Q: The target is a NIPSNAP domain-containing protein from Burkholderiaceae.

Target sequence: MIIELRTYKLKVGALEQYVRLYREHGYALQSRALGEPLGWYTVDGGILSTVISLWRYDSHEDRAQKRANLAANQDWQAYLREVSPLFEAMNNQFLVPIQLGAEART

Starting minibinder: MTAREEFQRLLESAEELKARVEKAIFVPGDVPKAELMEWAADVNMRRSWLRSLLRRYPHSPVAPGYERRVLRVLREVRGLVEEAAAR

Predicted complex (target, then binder):
């Protein structure tokens, strides 16, 4: 299992428009292709105008296939073109779970 | 050259490619910024994938078909980035 943490920095004043476009046009397409995200957040203290999402995949192969299917979707590409002017930057990180608690409960 | 040595070279190439994609995001061009950001994210995923393979197989070659699949994806991403940067 791998986790992808995605961090999007929006231009000043663009956060509400981005969230509305994602809710209306992006979320269903992305969720259908990738599964539901583990979480979606805005930053309330720290680097403002920032959105963070967490995605679970069974493997790197699973992510590659699911993201390729999403990228081939023309409605998704149209959504990306709509939100592109709102982005300042994006970064992603790949996380591996650390086993905690479960082994301590034997 | 062993499959492991080839994977290490590909990891270095993927790191260089990721840096080039990220730099391209700051240059105005014909490719929408969101597309460049997705390309950088995909390159970074392949870096993570190559690292996981090197950890799993520190002393053994990886099956050629698996290597070939990863190499193909990296070449495709690199080609798109180079095309965008040339514009």
């Amino acid at each position: 299992m791998i986790i992808e943490l995605r961090t999007y920095k929006l231009k000043v004043g663009a956060l509400e428009q981005y969230v509305r476009l994602y809710r209306e046009h992006g979320y269903a397409l992305q969720s259908r292709a990738l599964g539901e995200p583990l979480g979606w957040y805005t930053v309330d203290g720290g680097i403002l105008s920032t959105v963070i999402s967490l995605w679970r995949y069974d493997s790197h192969e699973d992510r590659a296939q699911k993201r390729a299917n999403l990228a081939a979707n023309q409605d998704w590409q149209a959504y990306l073109r709509e939100v592109s002017p709102l982005f300042e930057a994006m970064n992603n990180q790949f996380l591996v779970p650390i086993q905690l608690g479960a082994e301590a409960r034997t | 050259m062993t499959a492991r040595e080839e994977f290490q070279r590909l990891l270095e190439s993927a790191e260089e490619l990721k840096a080039r994609v990220e730099k391209a995001i700051f240059v105005p061009g014909d490719v929408p910024k969101a597309e460049l950001m997705e390309w950088a994210a995909d390159v970074n995923m392949r870096r993570s994938w190559l690292r996981s393979l090197l950890r799993r197989y520190p002393h053994s070659p990886v099956a050629p078909g698996y290597e070939r699949r990863v190499l193909r994806v990296l070449r495709e991403v690199r080609g798109l980035v180079e095309e965008a940067a040339a514009r």

A: Every structure and binding outcome here is a computed prediction, not a measurement.

Q: The binder's Met45 rests against the target's His60, Arg63, Ala64 and Phe94. Can I order Met45Tyr and expect to retain binding?

A: No, predicted binding drops sharply, and no reliable pose emerges. A rigid tyrosine may be too large for the space that flexible methionine fills.

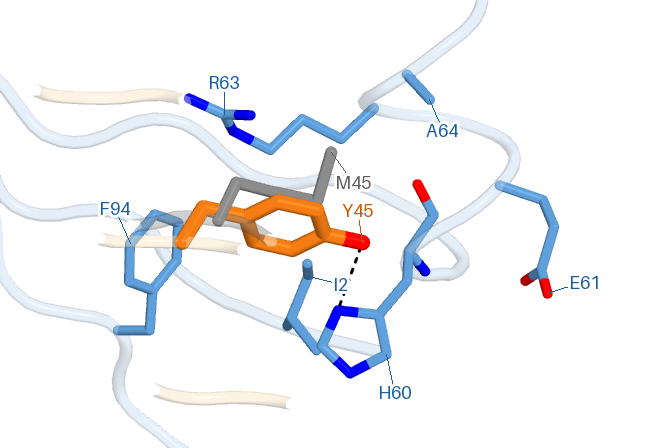
Met45Tyr, with the old side chain gray, the new one orange, and target residues including His60, Arg63 and Phe94 blue. In every panel, a dashed line is a polar contact in that particular model; the text counts only contacts that most of the models share.

Q: The binder's Glu38 forms salt bridges with the target's Arg6 and Arg67. Is Glu38Gln good or bad news?

A: Very bad news: the prediction loses any dependable binding position. Glutamine is similar in size but neutral, so the two arginines probably need a negative partner.

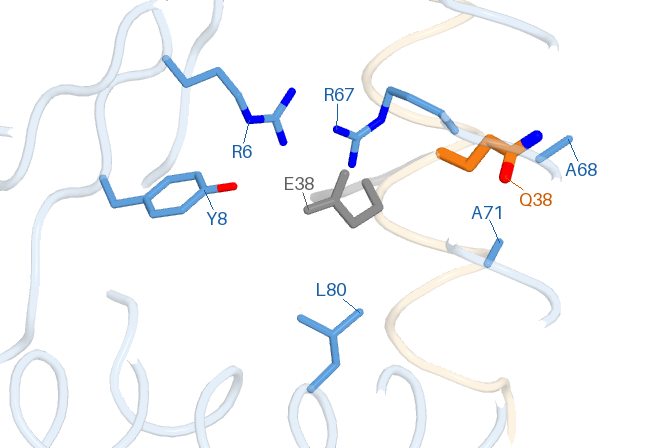
Glu38Gln near the target's Arg6, Tyr8 and Arg67.

Q: The binder's Ala41 hydrogen-bonds through its backbone to the target's Asn92, and Trp49 lies against the target's His60 and Glu61. Ala41Tyr with Trp49Tyr: keep, cut or indifferent?

A: Cut; predicted binding is far worse, with no trustworthy pose. Crowding at position 41 or losing the broad tryptophan ring could each explain it.

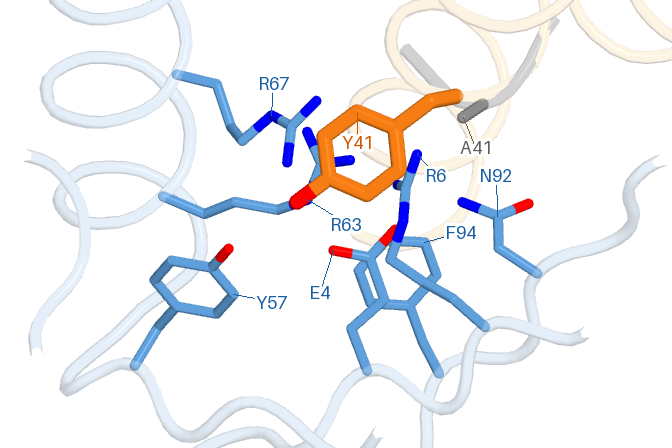
Ala41Tyr laid onto the earlier pose, near the target's Arg6, Arg63 and Asn92.

Q: Tyr66, in the binder's third helix, has no steady contact with the target. Does Tyr66Lys weaken predicted binding?

A: No, it looks unaffected in the model. Lysine makes no lasting contact either, which probably explains the tolerance. The starting design remains the running best.

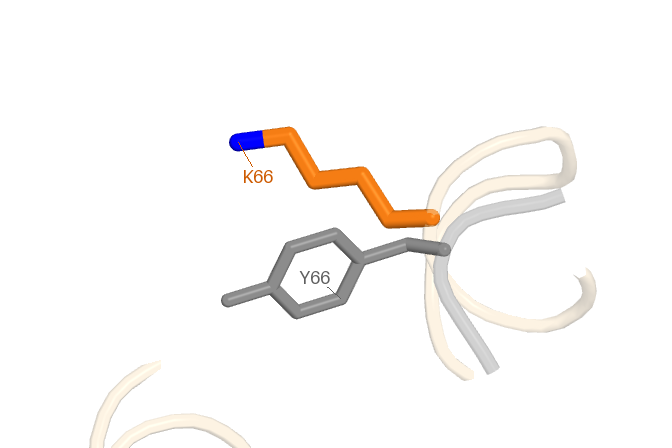
Tyr66Lys, with the old binder laid onto the new pose and no target residue close enough to draw.

Q: The binder's Ala34 touches the target's Leu80, Ser84 and Phe87, and Met45 sits by the target's His60 and Phe94. Will Ala34Leu with Met45His engage the target more strongly?

A: Yes, more strongly by prediction, and this design becomes the running best. Both residues keep their neighbors, and His45 adds a hydrogen bond to the target's His60, while the binder's Ser48 loses its own. The binder's Glu38 and Ala41 also gain contact with the target's Met90. Fuller packing by leucine and the histidine bond may both help, but this design cannot separate them.

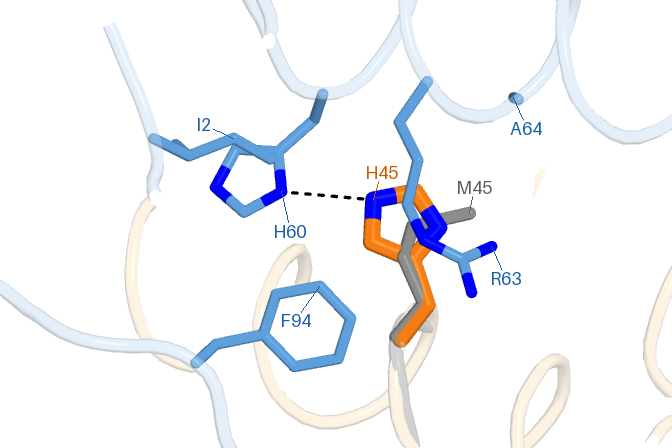
Met45His among the target's His60, Arg63, Ala64 and Phe94.

Q: The binder's Glu35 now only grazes the target's Arg81, while Trp49 covers the target's His60 and Glu61. Can I order Glu35Tyr with Trp49Leu without an expected loss?

A: No, predicted binding falls steeply, leaving no credible pose. Leucine may be too small to stand in for tryptophan, though either replacement could be responsible.

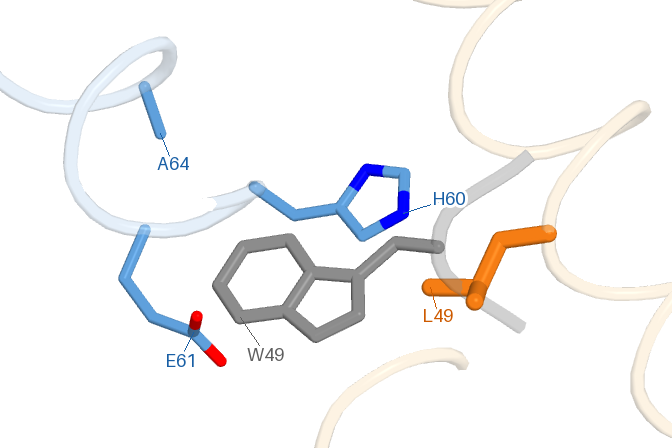
Trp49Leu beside the target's His60, Glu61 and Ala64.

Q: Pro32, in a binder loop, brushes the target's Arg81 and Ser84, and Met37 leans on the target's Ala89 and Met90. Is Pro32Asp with Met37Trp good or bad news?

A: Neither, by prediction. Asp32 gains a hydrogen bond to the target's Ser84 as the binder's Leu34 loses its backbone bond there, possibly an even trade. Trp37 reaches the same partners as methionine.

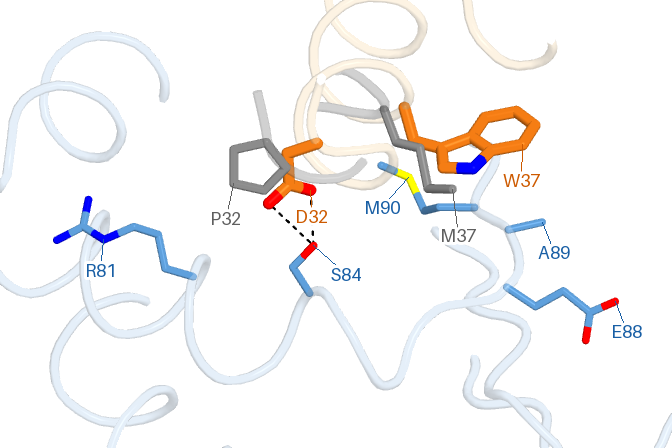
Pro32Asp and Met37Trp with the target's Arg81, Ser84, Ala89 and Met90.

Q: Give me a call on Met37Phe alone, at that same contact with the target's Ala89 and Met90: keep, cut or indifferent?

A: Indifferent; computed binding is flat. The ring touches the same two residues and apparently adds nothing.

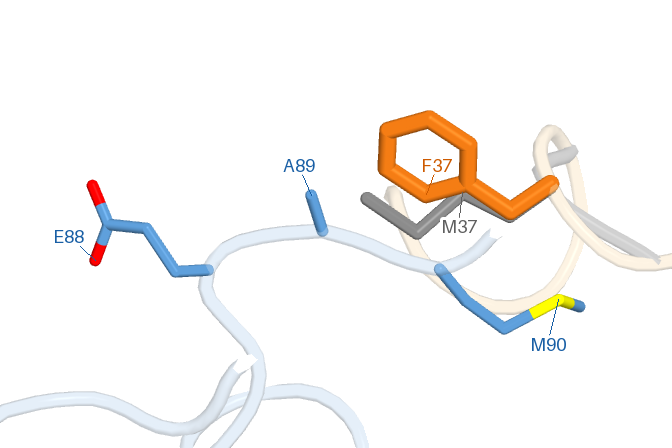
Met37Phe beside the target's Glu88, Ala89 and Met90.

Q: Does Met37Leu, facing the same pair, weaken modeled binding?

A: No, the prediction is about level. Leucine keeps both contacts, suggesting that this stretch of target strand accepts varied hydrophobic shapes. The running best retains Met37.

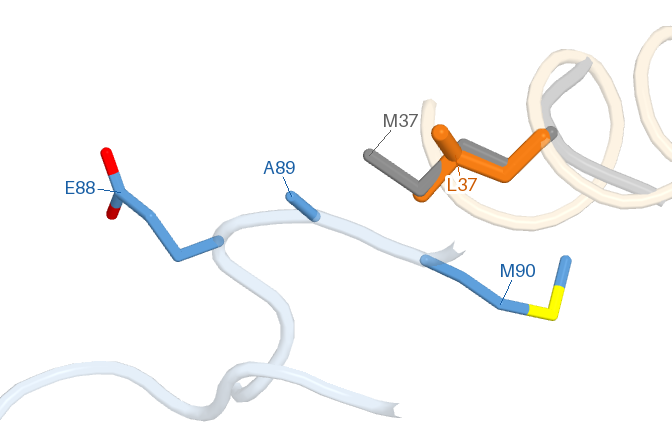
Met37Leu beside the target's Glu88, Ala89 and Met90.

Q: The binder's His45 hydrogen-bonds to the target's His60, which the binder's Ser52 just reaches. Will His45Thr with Ser52His engage the target more strongly?

A: No, less strongly in the model. The binder shifts, Thr45 settles on the target's Asn92 and Phe94, and His52 finds no steady partner. The binder's Ala41 and Asn44 lose their hydrogen bonds to Asn92. Threonine may be too short to hold the original arrangement.

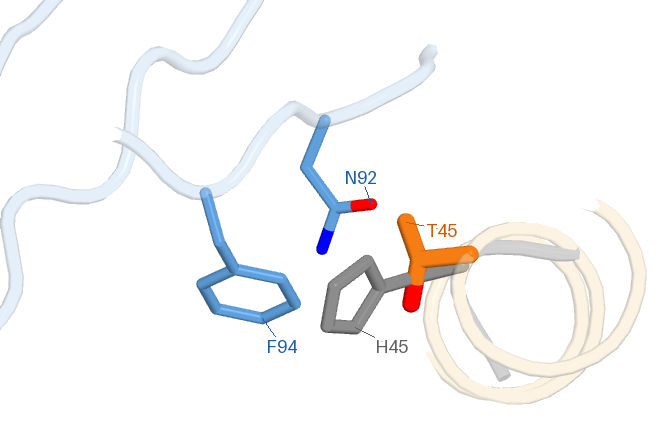
His45Thr near the target's Asn92 and Phe94, with the old binder laid onto the new pose.

Q: The binder's His45 and Ser48 both touch the target's Phe94. Can I order His45Ile with Ser48Val and expect binding to hold?

A: No, predicted binding drops. The pose moves again, putting Ile45 on the target's Asn92, Gln93 and Phe94 and leaving Val48 without stable contact. The same hydrogen bonds to Asn92 disappear, hinting that beta-branched side chains fit position 45 poorly.

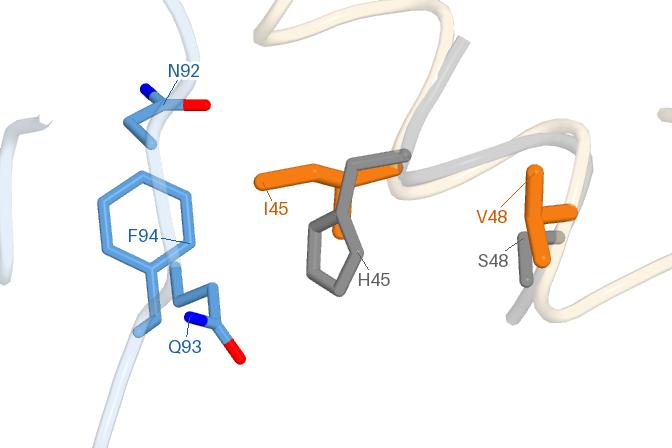
His45Ile and Ser48Val near the target's Asn92, Gln93 and Phe94, with the old binder laid onto the new pose.

Q: The binder's Glu35 skims the target's Arg81, and Ser48 meets the target's Phe94. Is Glu35Tyr with Ser48Phe good or bad news?

A: Neither; predicted binding is about the same. Tyr35 lies against the target's Gln77 and Leu80, hydrogen-bonding to the Gln77 backbone, and Phe48 spans the target's Ile2, His60 and Phe94. Why these extra contacts bring no gain is unclear. Since Tyr35 is tolerated here, Trp49Leu looks the likelier cause of that earlier pair's loss.

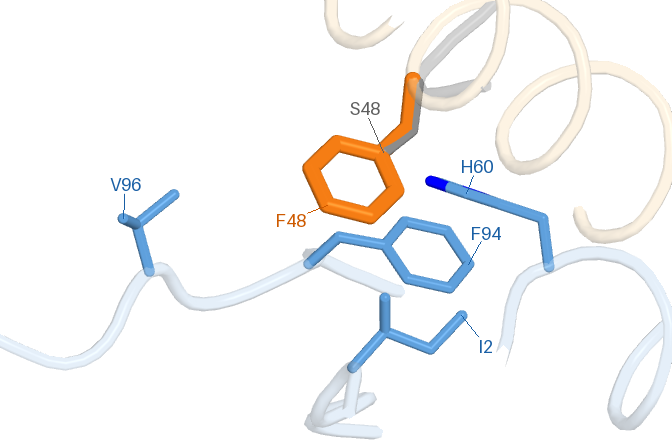
Ser48Phe among the target's Ile2, His60, Phe94 and Val96.

Q: What about Ser48Arg, where serine touches the target's Phe94: keep, cut or indifferent?

A: Cut; modeled binding worsens greatly, and the binder has no convincing placement. Bulky phenylalanine fits here, so arginine's charge or reach is a likelier problem than volume.

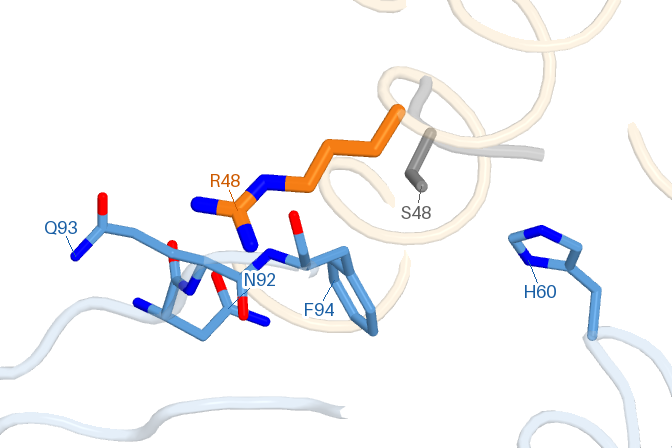
Ser48Arg laid onto the earlier pose, near the target's His60, Asn92 and Phe94.

Q: The binder's Met37 contacts the target's Ala89 and Met90, and His45 bonds to the target's His60. Does Met37Phe with His45Phe weaken predicted binding?

A: Yes, the prediction is weaker. Phe37 adds contact with the target's Glu88, and Phe45 keeps histidine's neighbors without its hydrogen bond. The binder's Asp42 also loses its salt bridge to the target's Arg63. Met37Phe alone is neutral, which points to position 45.

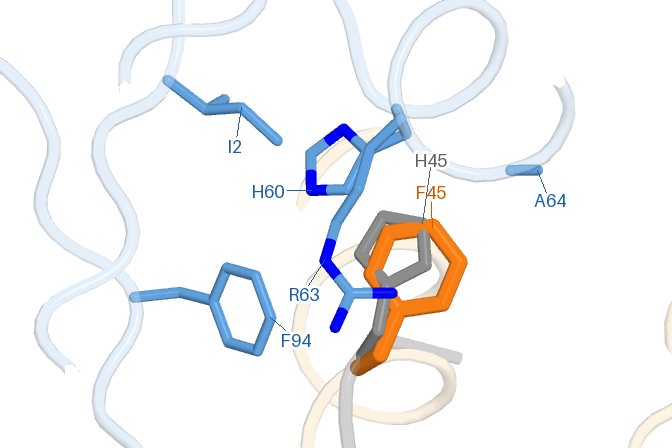
His45Phe among the target's His60, Arg63, Ala64 and Phe94.

Q: Starting from those same contacts, will Met37Leu with His45Met engage the target more strongly?

A: No, far less strongly by prediction, with no settled pose. Met37Leu alone is harmless, implicating the loss of histidine. The size of the drop is unexplained, since the starting design docks with Met45.

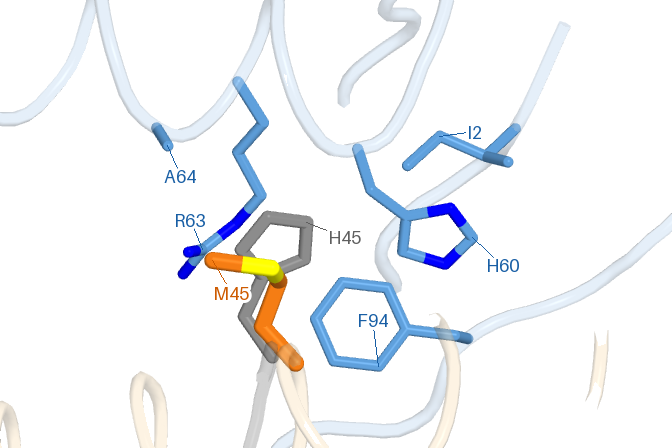
His45Met with the target's His60, Arg63, Ala64 and Phe94.

Q: At those two sites again, can I order Met37Phe with His45Met and expect to retain binding?

A: No, binding is predicted to drop. Phe37 again reaches the target's Glu88, and Met45 fills histidine's place without bonding to the target's His60. The binder's Ser48 regains its bond there, apparently without compensating. Together, these designs suggest that histidine offers a useful combination of fit and polarity.

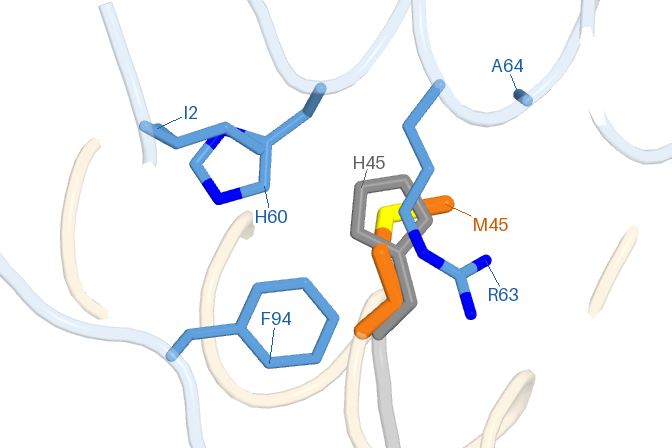
His45Met near the target's Ile2, His60, Arg63 and Phe94.

Q: The binder's Glu35 lightly touches the target's Arg81, and Ser48 rests on the target's Phe94. Is Glu35Gln with Ser48Val good or bad news?

A: Good news: predicted binding improves, and both replacements join the running best. Gln35 grazes the target's Gln77, Val48 stays on Phe94, and the binder's Trp49 gains contact with the target's Ala64. Nonpolar valine plausibly suits an aromatic neighbor better than serine does, but neither replacement is isolated.

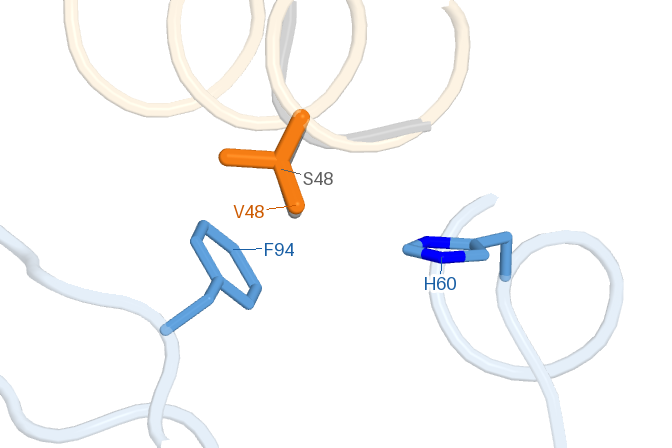
Ser48Val beside the target's His60 and Phe94.

Q: Val21, in the binder's first helix, makes no steady target contact. Give me a call on Val21Ala: keep, cut or indifferent?

A: Keep; computed binding improves greatly, making this the running best. Ala21 has no steady contact either, but the binder's Arg9 now forms a salt bridge with the target's Glu61, and its Arg20 meets the target's Ala68. The binder's Trp49 gives up its contact with the target's Ala64. The smaller side chain may let the first helix settle closer to the target.

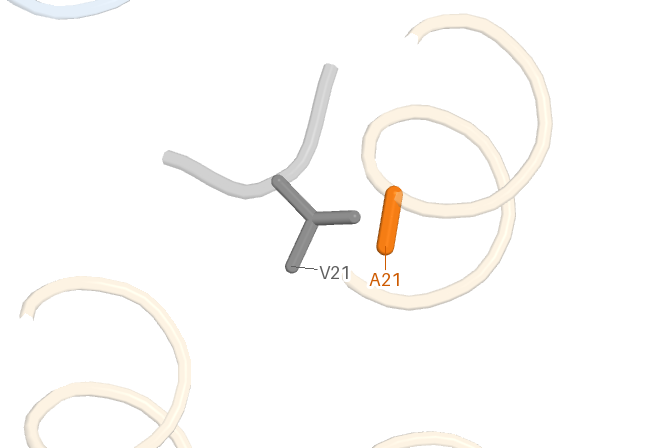
Val21Ala, with the old binder laid onto the new pose and no target residue close enough to draw.

Q: The binder's Val48 touches the target's Phe94, and Trp49 covers the target's His60 and Glu61. Does Val48Leu with Trp49Tyr weaken predicted binding?

A: Yes, the model shows a large loss. Leu48 keeps Phe94, but Tyr49 reaches only His60, and the contacts from the binder's Arg9 and Arg20 vanish. Tryptophan may support that arrangement, although leucine could share the blame.

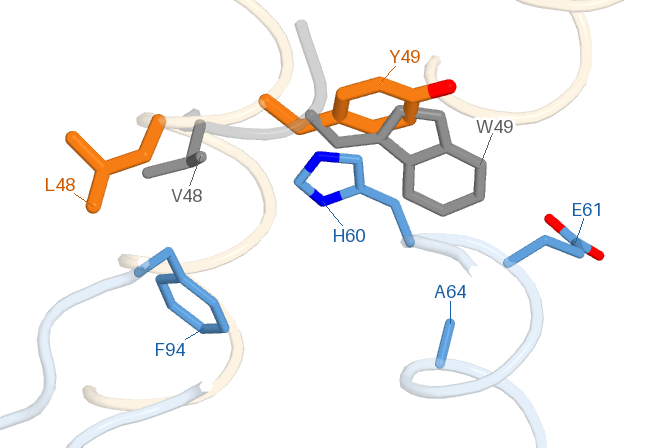
Val48Leu and Trp49Tyr with the target's His60, Glu61, Ala64 and Phe94.

Q: Which design is best overall?

A: The one carrying Val21Ala, Ala34Leu, Glu35Gln, Met45His and Ser48Val. It is predicted to bind far better than the start, with a confidently modeled interface.

Final sequence: MTAREEFQRLLESAEELKARAEKAIFVPGDVPKLQLMEWAADVNHRRVWLRSLLRRYPHSPVAPGYERRVLRVLREVRGLVEEAAAR

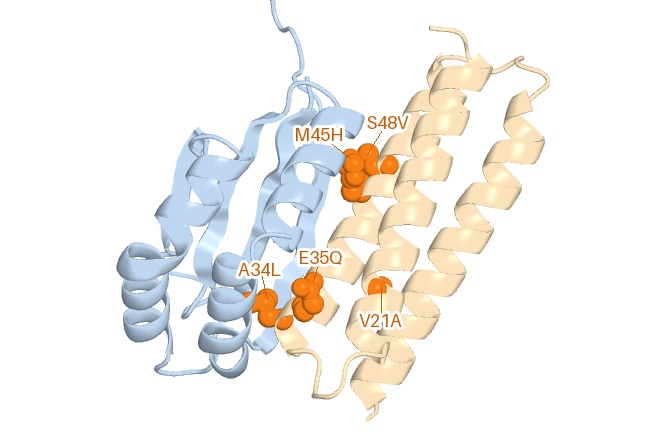
The final complex, with the target pale blue, the binder pale orange, and side chains that differ from the start as orange spheres.

Q: What does this target want from a binder?

A: The predictions favor an interface carried by the binder's second helix. The clearest preferences are a negative charge at position 38, facing the target's Arg6 and Arg67, and histidine at 45, packing and hydrogen-bonding against the target's His60. The best design also keeps the binder's Ala41 and Asn44 bonded to the target's Asn92, and its Asp42 paired with the target's Arg63.

On the binder, the models also favor Leu34, Gln35, Val48 and Trp49, though that evidence comes from paired replacements. Position 37 accepts several hydrophobic side chains. A small residue at 21 appears to help indirectly, by bringing the first helix's arginines into contact.

The predictions argue against neutralizing position 38, giving up histidine at 45 or placing arginine at 48, and, less certainly, against enlarging position 41 or shrinking position 49.